# Reading a minibinder interface on a Lactococcus DUF1934 protein

The target is a DUF1934 domain-containing protein from Lactococcus. Its binding site lies mostly on β-strands and mixes hydrophobic side chains with polar and charged ones.

Target sequence: MIMEIIIRNRIKIDQQEELVKEIHQGELKKGEHQTLLKYQNAANEKVLLKFDENEVIMTRFAKRPIKMHFHPEIPSLTEYEGLGELSILTNALSIDHESRTIKINYQLSQGAQKIADYHLRIDWREQNVEGETNG

Starting minibinder, 72 residues: MRRFVFRSREEDGVAFMVADVDEDGNARIRAYLFDFDGFAASMLEAERPGDWTEEDLRREFRRRVEEVRRQQ

Computed backbone of the complex, before any changes:
């Protein structure tokens, strides 16, 4: 199923913030226990989002996969090429299947140094659905 | 200790530079480029001795942004 995927990430350091906004075409696959969204980013890298009711795993397939695990109760680690090991603390996670929206408030740290606060929102909606009959 | 934060919207993401300047004028500089997915795409951390002013730091920020753009 072809989806429009809208990514908004508000990135804040101290009192300064910037918004990253991207719109991609991708695919949705619903499994029994997880939903899968995949798309290619602006750098032509595949991005895979896996989520259920409790957590989101985002994998970016660069030269080495970069995996970010978002869970409100479990801090996680990720290794980013050239930056080393980063800690992910998920402060809030909301997954709304009815509105097709994921919201993640998280922070990244390198050791004891916080890098930034992030407010990530991911929306998806159907595109190119043909042959529907209005009865 | 004084903190300066510079930011810029770029074609391929957003750039930030945070500089902490101590009483002696030495700067601890952290520069980030965040990509389209909002992940940190690169990070540089450096300590630079000297008498860094805000104008010097802004010039350094602009230089780093230009350097990244040339490499793309």
């Amino acid at each position: 199923m072809i989806m429009e995927i809208i990514i908004r990430n508000r990135i804040k350091i101290d009192q300064q913030e910037e918004l990253v906004k991207e719109i991609h075409q991708g695919e949705l696959k619903k499994g029994e226990h997880q939903t899968l969204l995949k798309y290619q980013n602006a750098a032509n890298e595949k991005v895979l989002l896996k989520f259920d009711e409790n957590e989101v795993i985002m994998t970016r397939f660069a030269k080495r996969p970069i995996k970010m695990h978002f869970h409100p109760e479990i801090p996680s680690l990720t290794e980013y090429e050239g930056l080393g090991e980063l800690s992910i603390l998920t402060n809030a996670l909301s997954i709304d299947h009815e509105s097709r929206t994921i919201k993640i408030n998280y922070q990244l740290s390198q050791g004891a140094q916080k890098i930034a606060d992030y407010h990530l929102r991911i929306d998806w909606r159907e595109q190119n659905v043909e042959g529907e009959t209005n009865g | 200790m004084r903190r300066f934060v510079f930011r810029s919207r770029e074609e391929d993401g957003v750039a930030f530079m945070v500089a902490d300047v101590d009483e002696d004028g030495n700067a601890r500089i952290r520069a980030y480029l965040f990509d389209f997915d909002g992940f940190a795409a690169s990070m540089l951390e450096a300590e630079r001795p000297g008498d860094w002013t805000e104008e010097d730091l802004r010039r350094e920020f602009r230089r780093r942004v230009e350097e990244v753009r040339r490499q793309q």

All structures and outcomes here come from computation, not experiment. Each round makes one mutation in the best design so far and is compared with that design.

## The first two strands

Is F16H likely to gain or lose affinity? It is predicted to lose. Phe16, on the binder's second strand, rests against the target's Ile11, Ile13 and Gln16 through Glu18. Histidine leaves the complex without a reliable model, perhaps because its polar ring suits the isoleucines poorly.

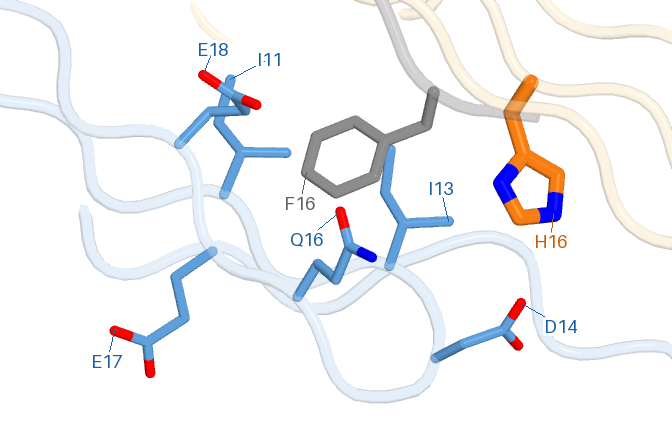
F16H, with the old side chain gray, the new one orange and target residues, including Ile11 and Ile13, blue. Throughout, dashed lines are the polar contacts of just the one model drawn; the text follows the consensus of the predictions, so the two can differ.

Does R9G retain less affinity? Yes, less is predicted. Arg9, on the binder's first strand, forms a salt bridge with target Glu18. The variant's placement is uncertain, but glycine has no side chain to supply that charge.

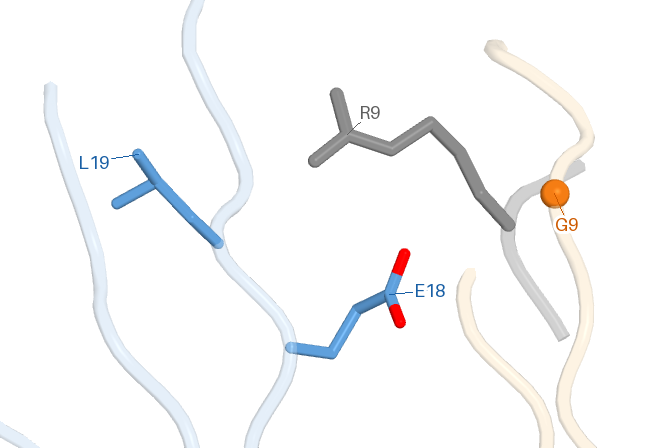
R9G beside target Glu18 and Leu19.

Would F16D make a stronger or weaker binder? Weaker, by prediction, with no dependable pose. Aspartate removes the ring covering target Ile11 and Ile13, and its charge may repel target Glu18.

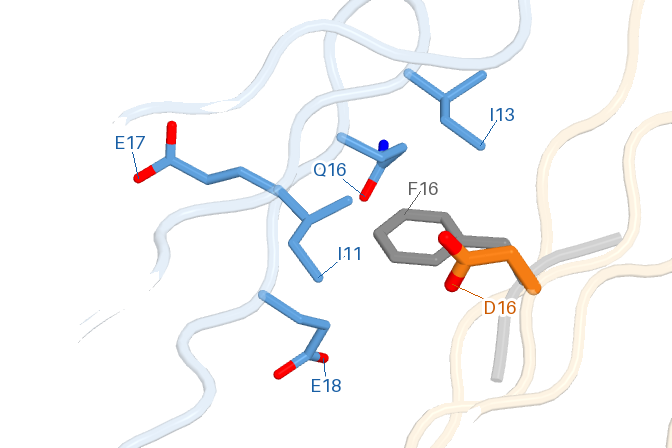
F16D laid onto the earlier pose, near target Ile11, Ile13 and Glu18.

## Across the binder's sheet

Is the effect of A40V on affinity positive, negative or null? The computed effect is positive, and the mutation is kept. On the binder's fourth strand, Ala40 makes a backbone hydrogen bond to target Tyr80. Valine instead meets target Leu83 and Leu86, plausibly burying more hydrophobic surface, while binder Phe39 gains contact with target Ile66.

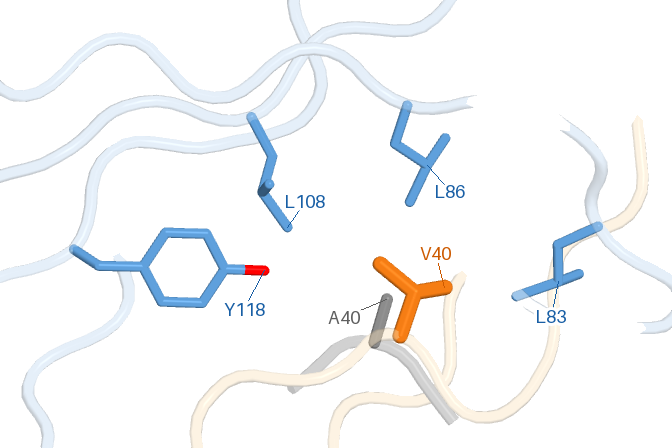
A40V among target Leu83, Leu86, Leu108 and Tyr118.

Does V14H hold the target more tightly? Seemingly not; its predicted grip loosens. Val14, on the binder's second strand, touches target Ile11 and Glu18. Histidine may be too bulky there, though no trustworthy pose shows it.

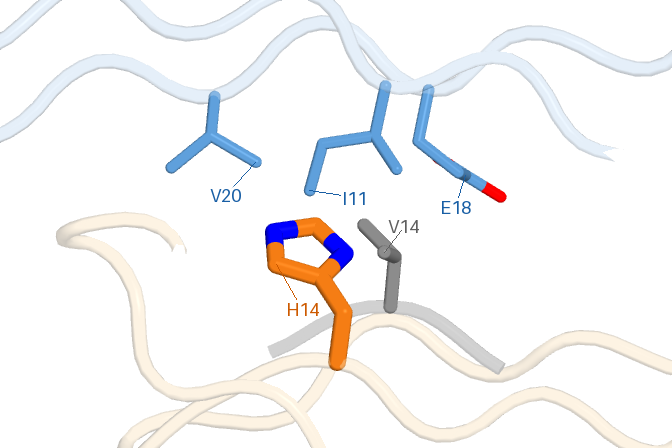
V14H near target Ile11, Glu18 and Val20.

Should we expect R7Y to gain or lose affinity? Expect a large loss. Arg7, on the binder's first strand, lies along target Gln16 through Glu18, hydrogen bonding to the glutamine and forming a salt bridge with Glu18. The variant cannot be placed reliably, and neutral tyrosine presumably cannot replace that network.

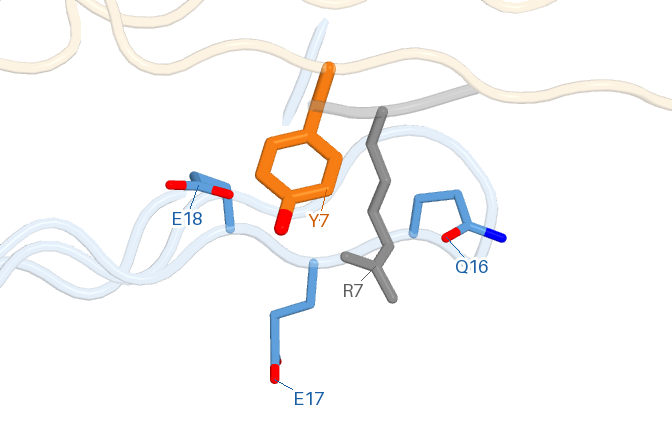
R7Y alongside target Gln16, Glu17 and Glu18.

Does S42P retain less affinity? Yes, far less in the model, and its pose is unresolved. Binder Ser42 has no steady target contact at this stage, so contacts do not explain the loss. Proline lacks a backbone amide hydrogen and may distort the fourth strand.

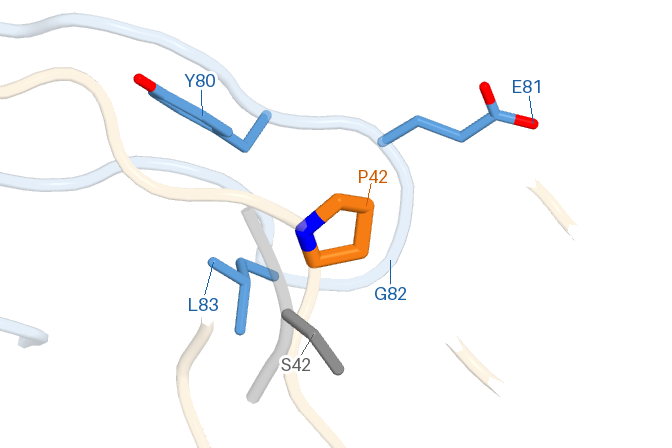
S42P near target Tyr80 through Leu83.

Would you call V14M a stronger or weaker binder? Much weaker, as computed, with no settled pose. Methionine is hydrophobic like valine, which suggests that the space beside target Ile11 and Glu18 also selects for size or shape.

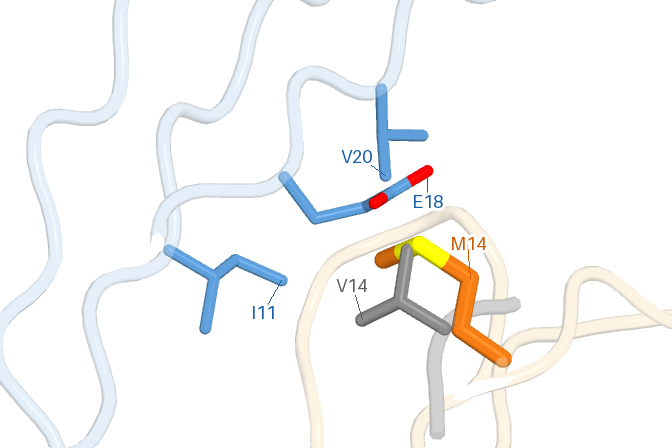
V14M beside target Ile11, Glu18 and Val20.

Is F34I positive, negative or neutral for affinity? The prediction is negative. Phe34, on the binder's third strand, spans target Ile11, Ile13, Ile115, Ala116 and Tyr118. Of these, isoleucine reaches only Ile11 and Tyr118, apparently underfilling the patch. Binder Arg7 also loses its packing along the target.

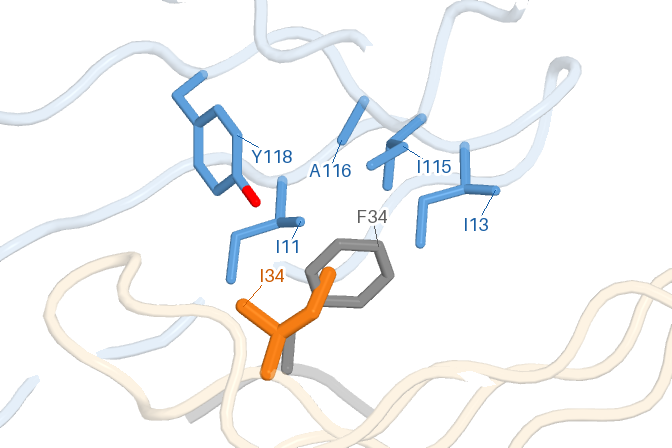
F34I among target Ile11, Ile13, Ile115, Ala116 and Tyr118.

Does R3D tighten the hold? No, the modelled hold is far looser. Arg3, on the binder's first strand, only grazes target Asp14, too little to explain the drop. Aspartate could repel that residue, although no reliable pose confirms this.

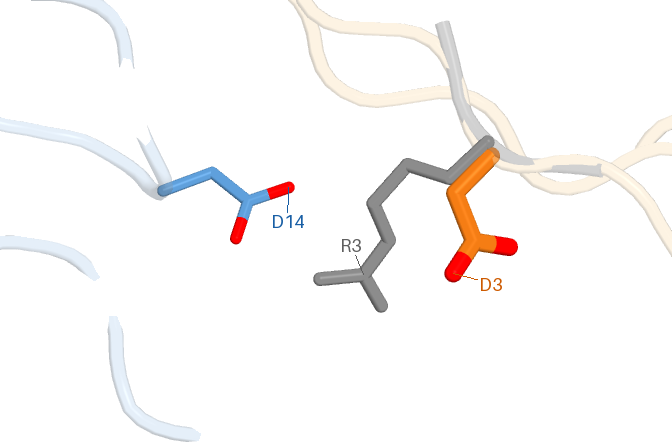
R3D laid onto the earlier pose, next to target Asp14.

Is affinity likely to rise or fall with F16Q? It is predicted to fall sharply, and the binding geometry is uncertain. Like histidine and aspartate, glutamine is more polar than phenylalanine, suggesting that target Ile11 and Ile13 prefer a broad nonpolar cover.

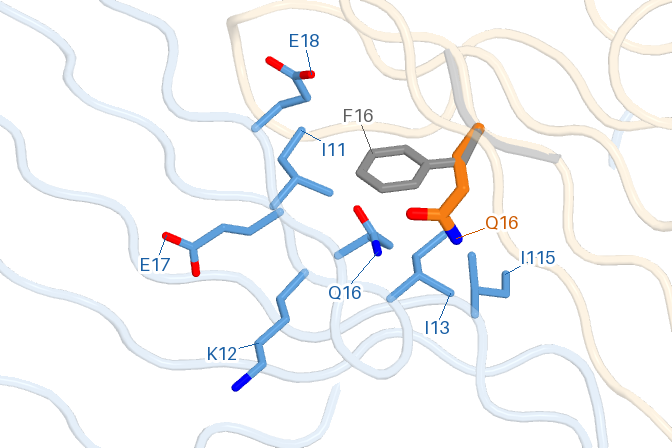
F16Q laid onto the earlier pose, with target residues including Ile11, Ile13 and Gln16.

## The third strand and its adjoining loop

Does F36D retain less affinity? No, it is predicted to hold much more, and it joins A40V in the best design so far. In the binder's loop, Phe36 touches target Val20 and Glu22 and makes a backbone hydrogen bond to target Asn9. Aspartate contacts target Ala42 and Glu22, despite sharing the latter's charge.

The benefit may come from next door: binder Asp37 now touches target Ile7 and hydrogen bonds to target Asn9 and His24. A better seated loop could outweigh the packing lost by binder Arg7, Phe34 and Phe39.

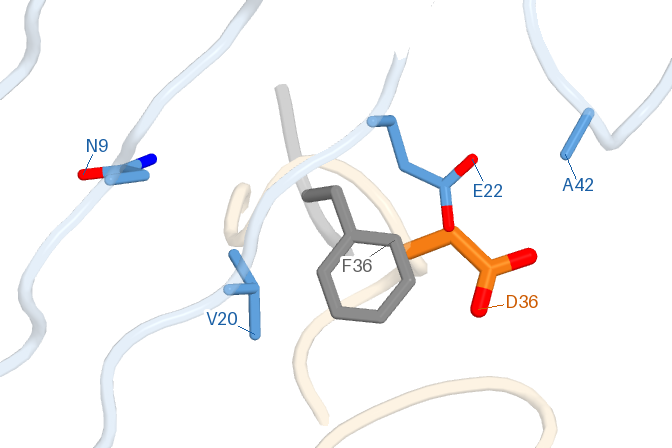
F36D near target Asn9, Val20, Glu22 and Ala42.

Would R30T give a stronger or weaker binder? A weaker one is expected. Arg30, on the binder's third strand, leans against target Gln113. Threonine makes no lasting contact, probably because it is too short, and a new backbone hydrogen bond from binder Gly38 to target Asn9 seems not to compensate.

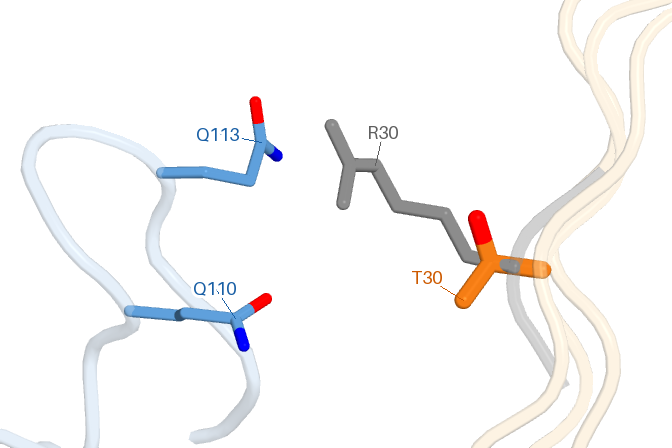
R30T near target Gln110 and Gln113.

Is the effect of D35R positive, negative or null? Strongly negative for predicted affinity. Asp35, in the binder's loop, forms a salt bridge with target Arg60, so arginine likely turns attraction into repulsion. Some packing is gained elsewhere and some lost, and the bridge between binder Arg9 and target Glu18 disappears.

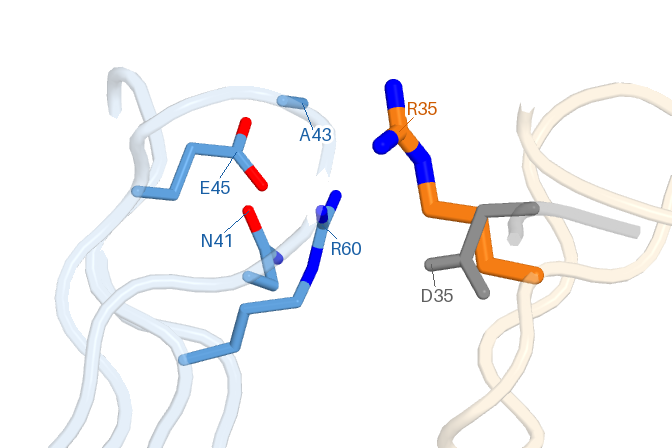
D35R with target Asn41, Ala43, Glu45 and Arg60.

Does D37L hold on more tightly? Seemingly yes, according to the model, and it is carried forward. Binder Asp37 touches target Ile7 and hydrogen bonds to target Asn9 and His24. Leucine gives up those bonds but nestles among target Ile7, Val47, Met58 and Arg60, with a backbone hydrogen bond to target Tyr106. Filling this largely nonpolar pocket probably pays for the exchange. Among other shifts, binder Arg3 gains a salt bridge to target Asp14, and binder Asp36 no longer holds its charge close to target Glu22, though binder Asp12 now does.

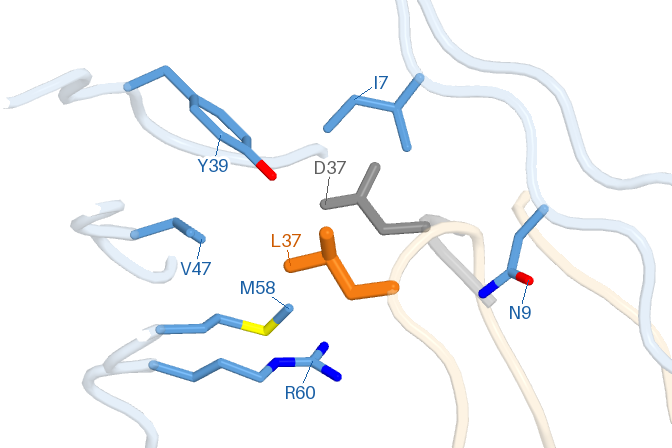
D37L, with the old binder laid onto the new pose, among target Ile7, Val47, Met58 and Arg60.

Is F39E likely to gain or lose affinity? A large loss is predicted. Phe39, in the binder's loop, now lies among target Tyr80, Leu83, Leu86, Leu108 and Ile115, with a backbone hydrogen bond to that tyrosine. Glutamate instead touches target Met68 and pairs with target Arg60. The salt bridge appears a poor trade for so much hydrophobic burial.

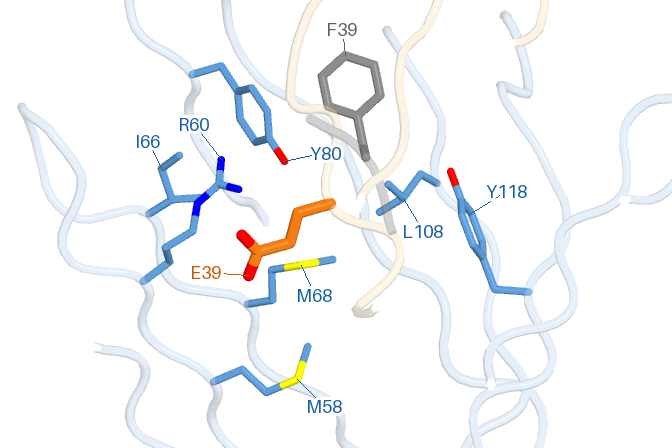
F39E with target residues including Arg60, Met68, Tyr80 and Leu108.

## The central strands

Does F34V retain less affinity? Yes, far less by computation. Binder Phe34 covers the hydrophobic patch around target Ile11, Ile13 and Tyr118. Valine yields no dependable pose, but it is smaller even than isoleucine, consistent with a patch that needs a large side chain.

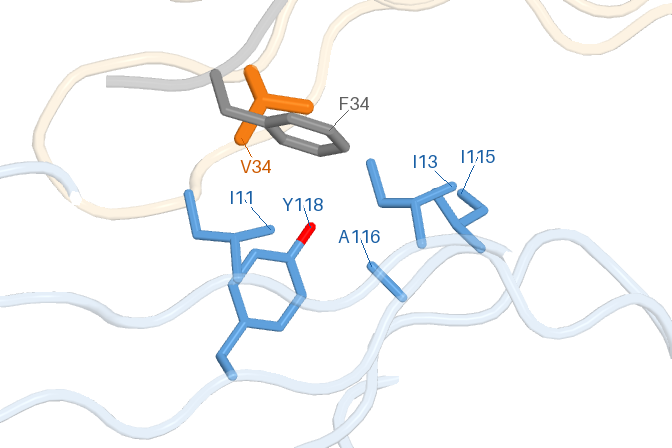
F34V among target Ile11, Ile13, Ile115, Ala116 and Tyr118.

Would V14Y bind more strongly or more weakly? Far more weakly, the model predicts. Binder Val14 now touches target Glu18 and Val20. Tyrosine keeps the Val20 contact and hydrogen bonds to target Glu22, but the whole binder shifts: its Arg9 swaps target Glu18 for Glu22, its Arg30 pairs with target Asp14, and its Arg7 loses packing against target Gln16. As with histidine and methionine, excess bulk is a plausible cause.

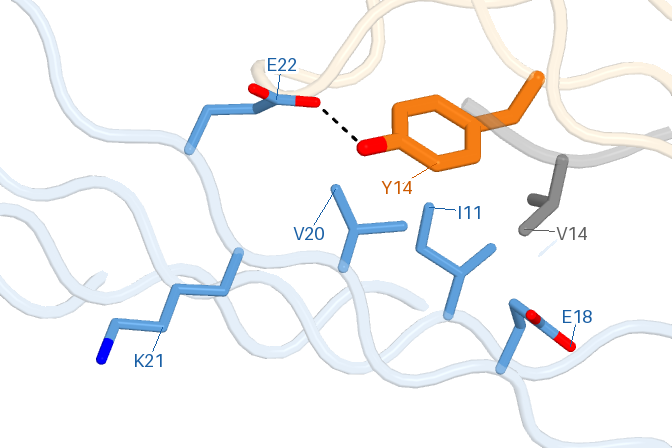
V14Y near target Ile11, Glu18, Val20 and Glu22.

## The whole interface

The best design overall is A40V/F36D/D37L, predicted to bind far better than the start, with a confidently modelled interface.

Its sequence: MRRFVFRSREEDGVAFMVADVDEDGNARIRAYLFDDLGFVASMLEAERPGDWTEEDLRREFRRRVEEVRRQQ

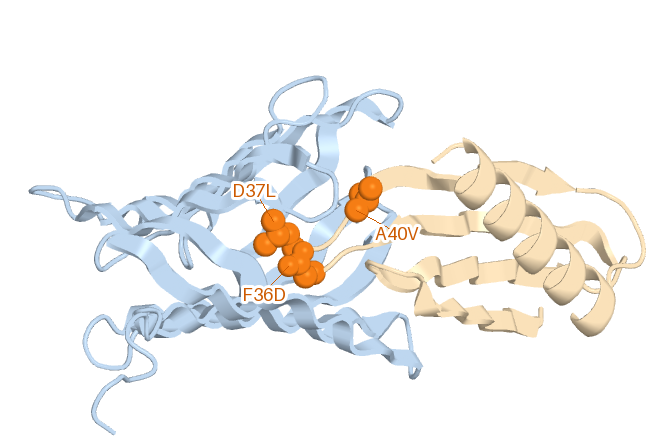
The final complex, with the target pale blue, the binder pale orange and side chains that differ from the start as orange spheres.

The predictions favor large hydrophobic anchors on the binder: Phe16 and Phe34 around target Ile13, Leu37 beside target Val47 and Met58, and Phe39 against target Tyr80 and nearby leucines. They prefer aspartate to phenylalanine at binder position 36, and valine to alanine at 40, although that valine has no steady target contact in the final model.

Around these anchors, they favor complementary charge and sufficient reach: binder Arg3 facing target Asp14, binder Arg7 and Arg9 facing target Glu18, binder Asp35 facing target Arg60, and binder Arg30 extending to target Gln113. On the binder, they argue against bulky replacements for Val14, polar residues at 16 or 39, smaller side chains at 34, proline at 42 and charge reversals at 3 or 35.